The starting design is a 63-residue helical minibinder that lays its third helix against an ester cyclase from unclassified Acidobacteriota.

Target: MLDSVTRRRRTILMSAENKAIVRRLYGEVWNGRRLEIVNEIISPSHALHDNNTPGSSIGPEHYKRTVTRFLTGFPDLRFSIEDVVAEEEKLAVSWNFSGTHKGKYMGISATNTKVSVDGITIHHIVNGKIMDSYVSWDALGMMQQLGAVPATGKAKDASAP

Starting design: MKLIEEAFKLFKELAKEGKLEELQKAYRKIRREAKRQGADDDAIKEIHFAFQIARAKIIIASQ

The predicted pose of the binder on its target:
């Protein structure tokens, strides 16, 4: 039987490796525009679940299309990792997304406004590959900052910087 | 796709009139029709985003 010390060391190493993969996703792919890295760290069967889109998107090519859609709308986008909580094969990432609306995004022509929105993503990582991701983010806050939805209601989003 | 343009126009009109139930019914019908016409994931996401904007407008205006 493996003793408890050996099992705990394996867990710590796996968590550090998984955190490194997640930091590559945000740092090299999103912030560095290196879409080829998606093929290295995203499973061919990867499922992307976003609370602001119906269904799920499967595979690295759909993940790259998601990155490209945001880069088209926000060429200067940047993710900032604010916290990472890891447990075994799951990592929860608290992040901020910022950018300037310089291109068409989801049917909305450029407004030249700066946006900043918060979100959380839970990644499931197995054998060095992200197997699925569950994103929850403040799309309403983005819509309000873009001027697509009025901010004059009392439900102002708390996710603003 | 022509259906997306029609959806944006219809959702905008229903939002102006505050017709939330009609908006939800229109969204479900348009999404079903888009899938029937072979719309890809990007088209479905655009339709959904337009629906979210219209719904948010109605809800905020009703305060």
């Amino acid at each position: 039987m493996l003793d408890s010390v050996t099992r705990r060391r394996r867990t710590i190493l796996m968590s550090a490796e998984n955190k490194a993969i997640v930091r590559r996703l945000y740092g090299e792919v999103w912030n560095g525009r290196r879409l080829e890295i998606v093929n290295e760290i995203i499973s061919p069967s990867h499922a992307l679940h976003d609370n602001n889109t119906p269904g799920s998107s499967i595979g690295p090519e759909h993940y790259k299309r998601t990155v490209t859609r945001f880069l088209t709308g926000f060429p200067d986008l940047r993710f900032s990792i604010e916290d990472v909580v890891a447990e075994e094969e799951k990592l929860a990432v608290s992040w901020n997304f910022s950018g300037t609306h310089k291109g068409k995004y989801m049917g909305i022509s450029a407004t030249n406004t700066k946006v900043s929105v918060d979100g959380i993503t839970i990644h499931h990582i197995v054998n060095g590959k992200i197997m699925d991701s569950y994103v929850s983010w403040d799309a309403l806050g983005m819509m309000q900052q873009l001027g697509a939805v009025p901010a004059t209601g009392k439900a102002k989003d708390a996710s603003a910087p | 796709m022509k259906l997306i343009e029609e959806a944006f126009k219809l959702f905008k009109e229903l939002a102006k009139e505050g017709k939330l139930e009609e908006l939800q019914k229109a969204y479900r019908k348009i999404r079903r029709e888009a899938k029937r016409q072979g719309a890809d994931d990007d088209a479905i996401k655009e339709i959904h985003f337009a629906f979210q904007i219209a719904r948010a407008k109605i809800i905020i205006a009703s305060q």

All structures here, and the effect of every mutation, come from computational prediction rather than measurement.

Early in helix 3, binder Asp42 forms salt bridges with target Arg65 and Arg69. Binder Lys45, Glu46 and His48 then meet the target loops around Thr53 and Met106. Further along, binder Phe49, Ile53 and Ala56 cover a hydrophobic patch that includes target Ile108, Met143 and Val149. Each step mutates the parent sequence, the best design so far, and is compared with it.

## Step 1: Phe8Lys

Binder Phe8, in helix 1, only grazes target Gly107. Phe8Lys yields a binder predicted to be about equivalent to the parent sequence, and it is not kept. Lysine grazes the same glycine, suggesting that this peripheral site contributes little, although binder Asp41 gains a salt bridge to target Arg69.

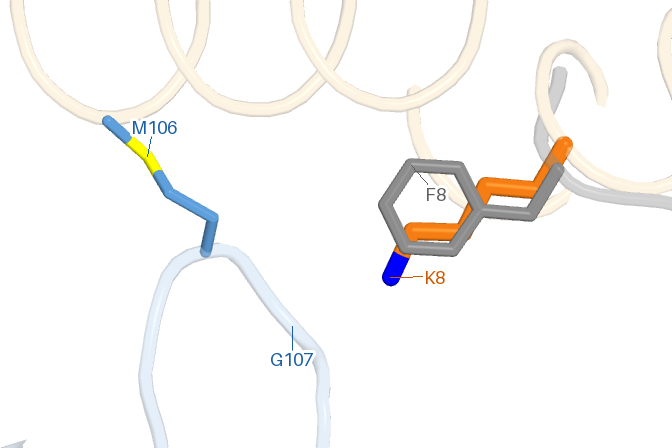
Phe8Lys beside target Met106 and Gly107, with the old side chain gray, the new one orange and target residues blue. Here and below, any dashes link polar atoms that lie close in one sampled model; the discussion ignores those that don't recur across predictions.

## Step 2: Asp42Gln + Lys45Trp

Binder Asp42 pairs with target Arg65 and Arg69, while Lys45 rests on target Thr53 and Met106 and hydrogen-bonds to Ser57. After both mutations, the binder is expected to bind more loosely, so they are dropped. The variant cannot be placed reliably. Losing the charge pairs is a plausible cause, but this step cannot separate the mutations.

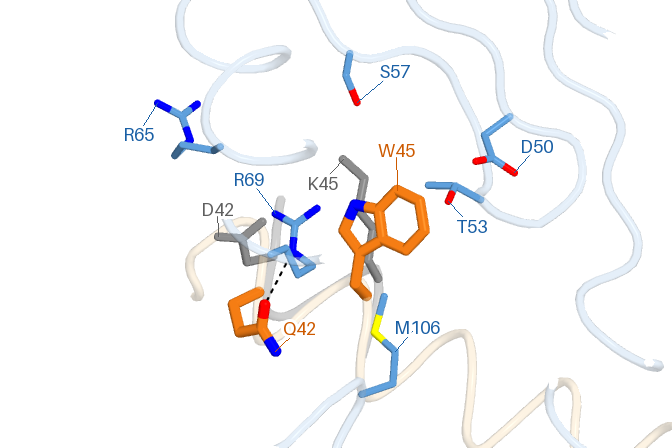
Asp42Gln + Lys45Trp, with target Thr53, Ser57, Arg65, Arg69 and Met106.

## Step 3: Gln52Met

Binder Gln52, in helix 3, hydrogen-bonds to target Asn52 and leans on Met143. In silico, the Gln52Met variant's affinity improves, and it becomes the parent sequence. Methionine touches both residues without the hydrogen bond, so a flexible nonpolar chain probably suits this edge of the hydrophobic patch better than an amide.

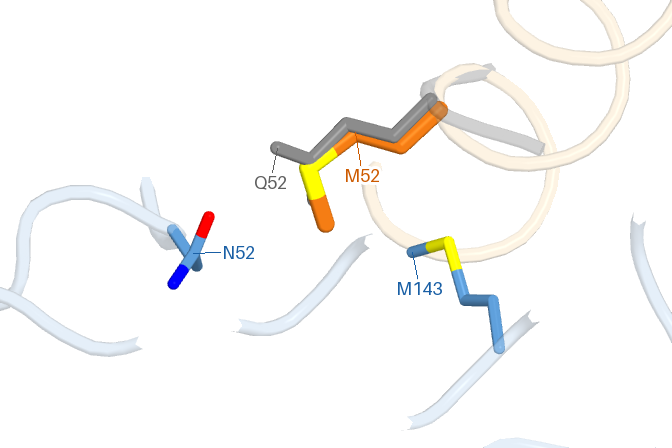
Gln52Met, with target Asn52 and Met143.

## Step 4: Ile60Leu + Gln63Tyr

Binder Ile60, late in helix 3, skims target Gln144, Val149, Pro150 and Thr152, and the terminal Gln63 has no lasting partner. The double change hurts predicted binding and is discarded. Leucine skims the same residues and tyrosine just reaches target Lys156, which does not explain the loss.

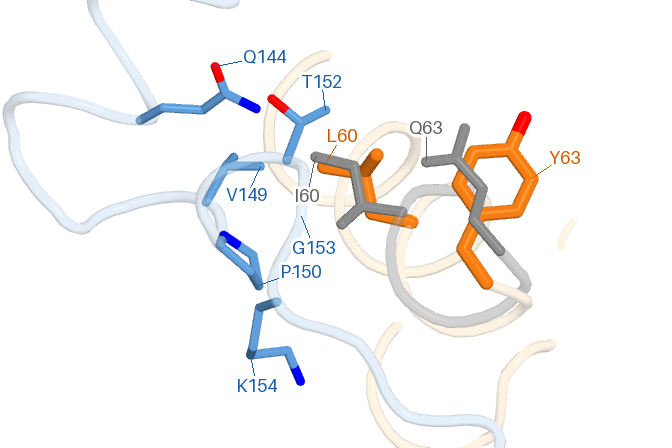
Ile60Leu + Gln63Tyr, with target Gln144, Val149, Pro150, Thr152 and Lys154.

## Step 5: Ala56Phe

Binder Ala56, in helix 3, sits against target Val149. Ala56Phe yields a binder modelled as roughly equivalent to the parent sequence, which stays unchanged. The ring extends to target Leu140 and Met143, but binder Arg31 loses touch with target Pro54, perhaps offsetting the gain.

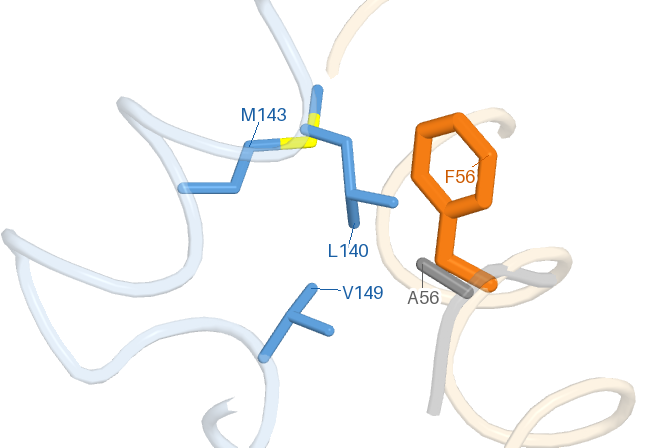
Ala56Phe, with target Leu140, Met143 and Val149.

## Step 6: Lys12Trp

Binder Lys12, in helix 1, has no consistent contact with the target. After Lys12Trp, the binder is predicted to bind far more loosely, so lysine stays. The variant's placement is uncertain, and the contacts offer no explanation.

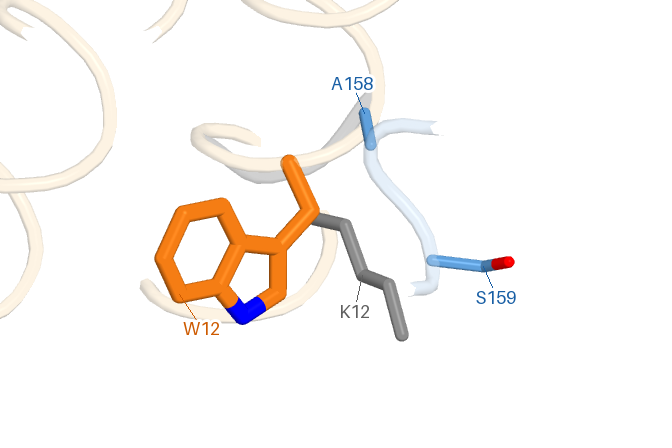
Lys12Trp overlaid on the earlier design's pose, with target Ala158 and Ser159.

## Step 7: Arg55Glu + Ala56Phe

In helix 3, binder Arg55 has no regular target partner, and Ala56 touches target Val149. In silico, the double variant's affinity improves, and both mutations are carried forward. Phe56 again covers target Leu140, Met143 and Val149, while Glu55 stays out of contact. Since Ala56Phe alone is neutral, Glu55 appears to matter, perhaps through overall charge or helix stability. Whether it needs Phe56 is untested.

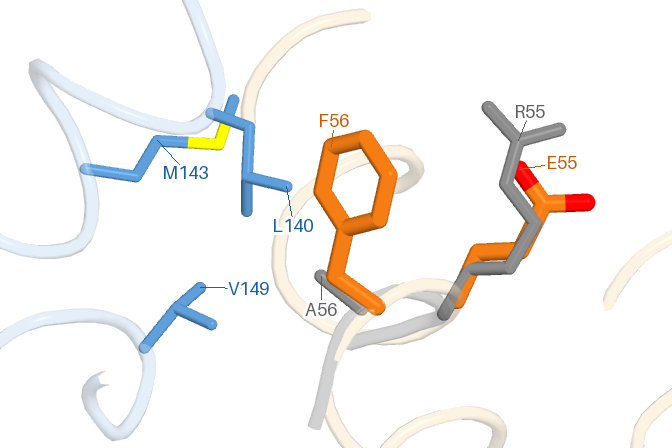
Arg55Glu + Ala56Phe, with target Leu140, Met143 and Val149.

## Step 8: Met52Gln + Phe56Ala

Binder Met52 lies against target Asn52 and Met143, and Phe56 against Leu140, Met143 and Val149. Reverting both hurts predicted binding, so the parent sequence stands. Glutamine recovers its hydrogen bond to target Asn52, but alanine reaches only Val149. Reduced hydrophobic cover is the likely cost, though neither mutation can be singled out.

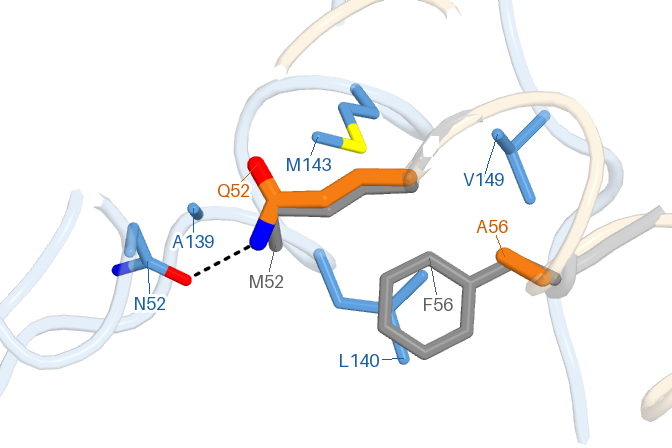
Met52Gln + Phe56Ala, with target Asn52, Leu140, Met143 and Val149.

## Step 9: Asp42Gln

In the current parent sequence, binder Asp42 forms a salt bridge with target Arg69. Asp42Gln yields a much looser binder in the prediction and is rejected. Glutamine still hydrogen-bonds to Arg69, which suggests that the negative charge is what counts beside these arginines.

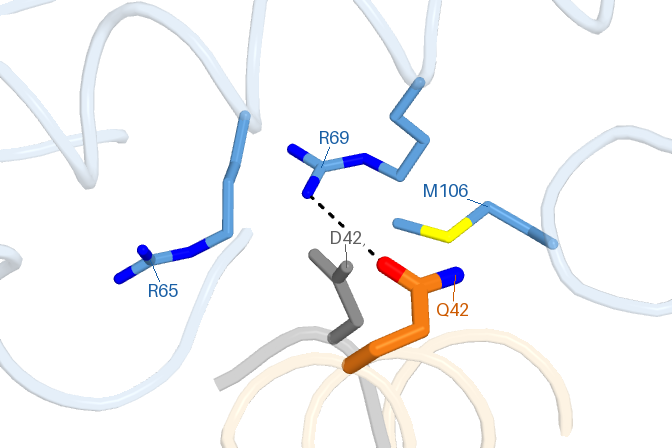
Asp42Gln, with target Arg65, Arg69 and Met106.

## Step 10: Met52Gln

Binder Met52, which touches target Asn52 and Met143, now reverts alone. After Met52Gln, the binder is expected to bind more loosely, and methionine is retained. The hydrogen bond to target Asn52 returns, but it may not repay the cost of taking an amide out of water.

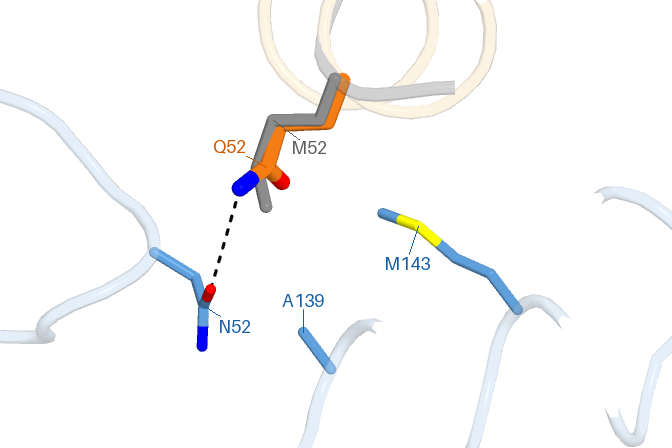
Met52Gln, with target Asn52, Ala139 and Met143.

## Step 11: Ala50Gln

Binder Ala50, in helix 3, makes no persistent contact with the target. In silico, the Ala50Gln variant's affinity improves, making it the new parent sequence. Glutamine hydrogen-bonds to the backbone of target Met106. Binder Glu46 also bonds to the backbone of target Gly107 and Ile53 meets target Ile108, although His48 loses its bond to the backbone of target Asn52. The longer polar chain probably helps secure the Met106 loop.

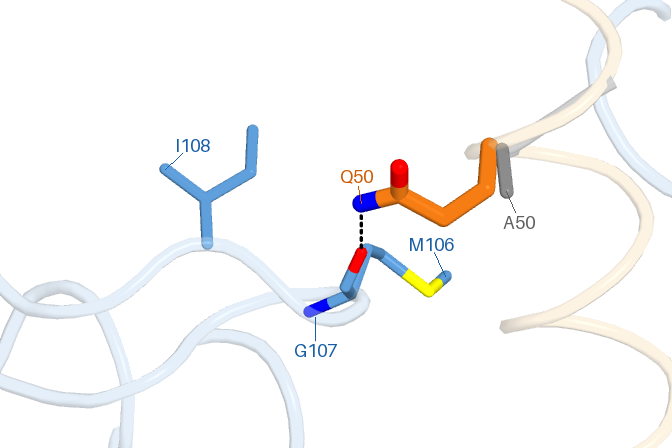
Ala50Gln, with target Met106, Gly107 and Ile108.

## Step 12: Asp41Thr

Binder Asp41, early in helix 3, rests against target His62. The Asp41Thr change hurts computed binding and is not kept. Threonine only brushes target His62 and Arg65. An acid probably suits this basic region better, and a beta-branched residue may also strain the helix.

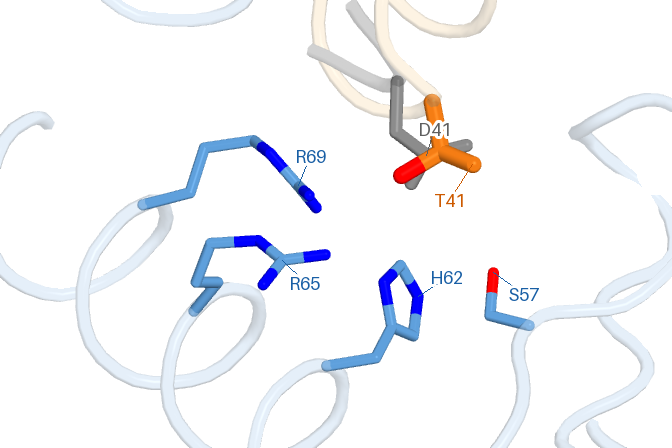
Asp41Thr, with target Ser57, His62, Arg65 and Arg69.

## Step 13: Glu46Phe

Binder Glu46 lies along target Met106 and Gly107, hydrogen-bonding to the glycine's backbone. Glu46Phe yields a binder predicted to be far looser, so glutamate stays. No dependable binding arrangement emerges. Phenylalanine cannot make that bond, and its ring may crowd the loop.

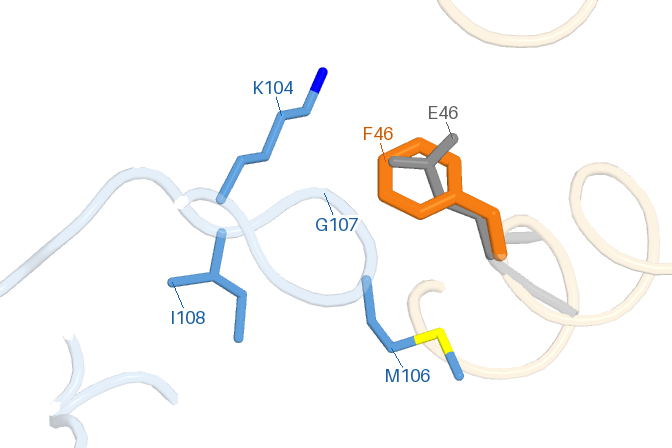
Glu46Phe overlaid on the earlier design's pose, with target Lys104, Met106, Gly107 and Ile108.

## Step 14: Gln50Trp + Met52Tyr

Binder Gln50 bonds to the backbone of target Met106, and Met52 contacts target Asn52 and Met143. After both become aromatic, the binder is expected to bind much more loosely, and the pair is dropped. The modelled complex is too uncertain to read. Excess bulk at either site, or loss of the glutamine's bond, could be responsible.

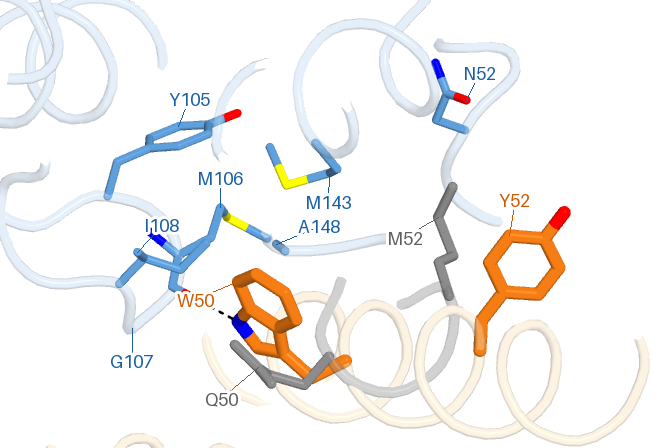
Gln50Trp + Met52Tyr, with target Asn52, Met106, Gly107, Ile108 and Met143.

## Step 15: Met52Gln

Binder Met52, still against target Asn52 and Met143, now reverts with Gln50 present. In silico, affinity declines relative to the parent sequence, which is retained. Gln52 and binder His48 both hydrogen-bond to target Asn52, while binder Ile53 loses target Ile108. Extra polar contacts again seem a poor trade for nonpolar packing here.

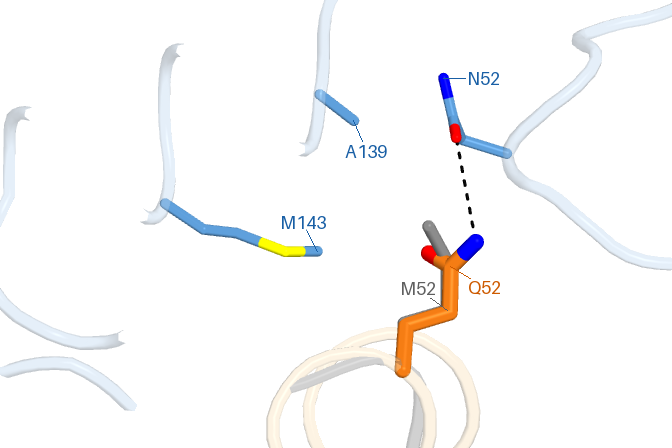
Met52Gln, with target Asn52, Ala139 and Met143.

## Step 16: Ile53Ala

Binder Ile53 nestles among target Ile108, Met143, Ala148 and Val149. The Ile53Ala change badly hurts predicted binding and is discarded. Alanine touches only Met143, probably leaving a cavity in the middle of the hydrophobic interface.

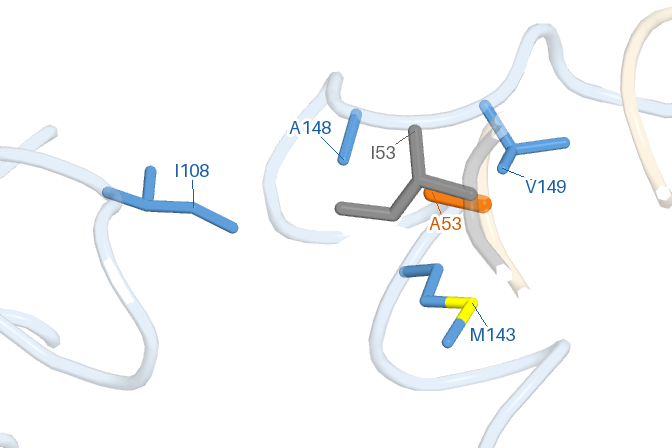
Ile53Ala, with target Ile108, Met143, Ala148 and Val149.

## Step 17: Lys45Tyr

Binder Lys45 contacts target Thr53, Arg69 and Met106 and hydrogen-bonds to Ser57, with its positive charge close to the arginine's. Lys45Tyr yields a binder predicted to be tighter and is carried forward. Tyrosine gives up the Ser57 bond, keeps the other partners and adds target Pro54, while binder Asp41 gains a hydrogen bond to target His62. The benefit likely combines relief of charge repulsion with a well-fitting ring.

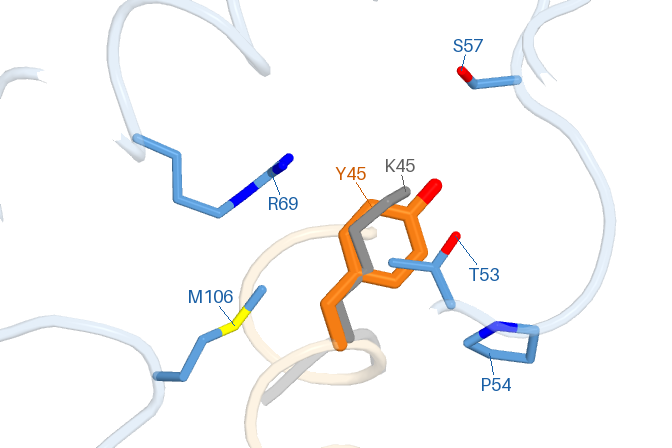
Lys45Tyr, with target Thr53, Pro54, Ser57, Arg69 and Met106.

## Step 18: Asp41Glu

Binder Asp41 now hydrogen-bonds to target His62. After Asp41Glu, the binder is expected to bind about as before, so aspartate remains. Glutamate keeps that bond and adds a salt bridge to target Arg69. Either acid seems to serve, perhaps because binder Asp42 already pairs with that arginine.

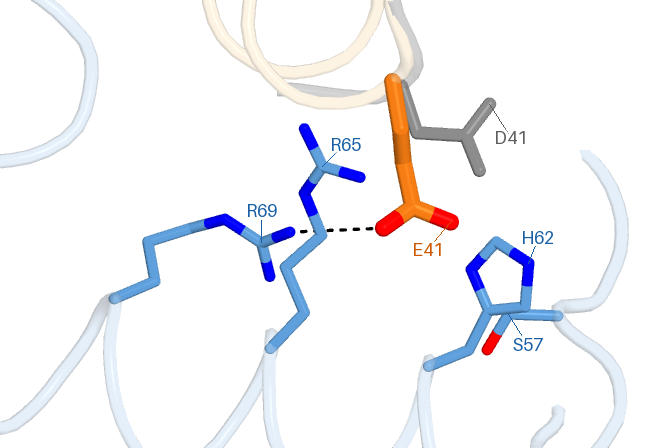
Asp41Glu, with target Ser57, His62, Arg65 and Arg69.

## Step 19: Tyr45Trp

Binder Tyr45 sits among target Thr53, Pro54, Arg69 and Met106. In silico, the Tyr45Trp variant's affinity declines, and tyrosine stays. Tryptophan hydrogen-bonds to target Thr53 and the Asn52 backbone and reaches Thr66 and Phe70, but leaves Pro54. Despite its extra contacts, the larger ring may fit less comfortably.

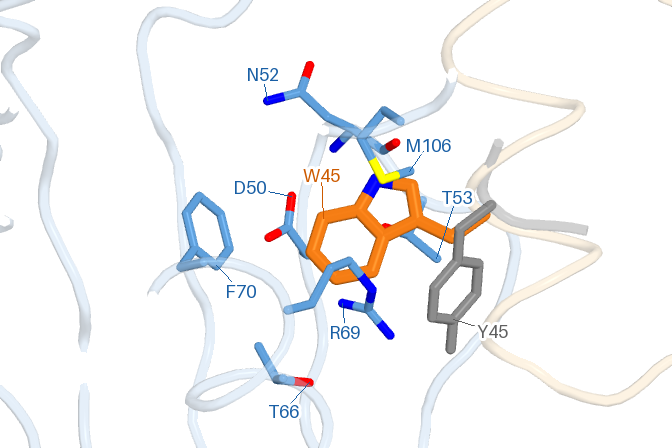
Tyr45Trp, with target Asn52, Thr53, Thr66, Arg69, Phe70 and Met106.

## The final design and what the target favors

The best design is the parent sequence from step 17: MKLIEEAFKLFKELAKEGKLEELQKAYRKIRREAKRQGADDDAIYEIHFQFMIAEFKIIIASQ

It carries Lys45Tyr + Ala50Gln + Gln52Met + Arg55Glu + Ala56Phe. Its predicted binding is far better than the starting design's, and its interface is modelled with confidence.

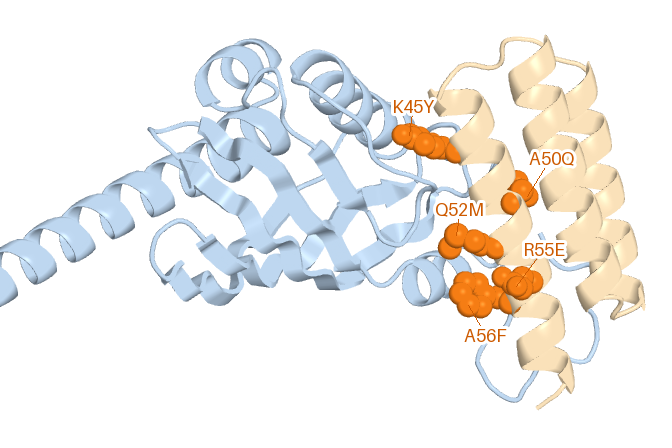
The final complex, with the target pale blue, the binder pale orange and side chains that differ from the start as orange spheres.

The predictions favor a helix that matches three neighboring surfaces. Facing target His62, Arg65 and Arg69, they favor acids: aspartate at binder position 42, and aspartate or glutamate at 41. Nearby, at 45, tyrosine does better than positively charged lysine or bulkier tryptophan.

Along target Met106 and Gly107, they favor polar side chains long enough to bond to the backbone, as binder Glu46 and Gln50 do.

Around target Met143, they favor nonpolar packing from binder Met52 and especially Ile53. Binder Phe49 also lies here but is never varied, and Phe56 brings a gain only in the variant that also carries Glu55.

The changes to avoid, by these predictions, are neutralizing binder position 41 or 42, shrinking 53, returning glutamine to 52, and placing large aromatics at 12, at 46, or at 50 and 52 together.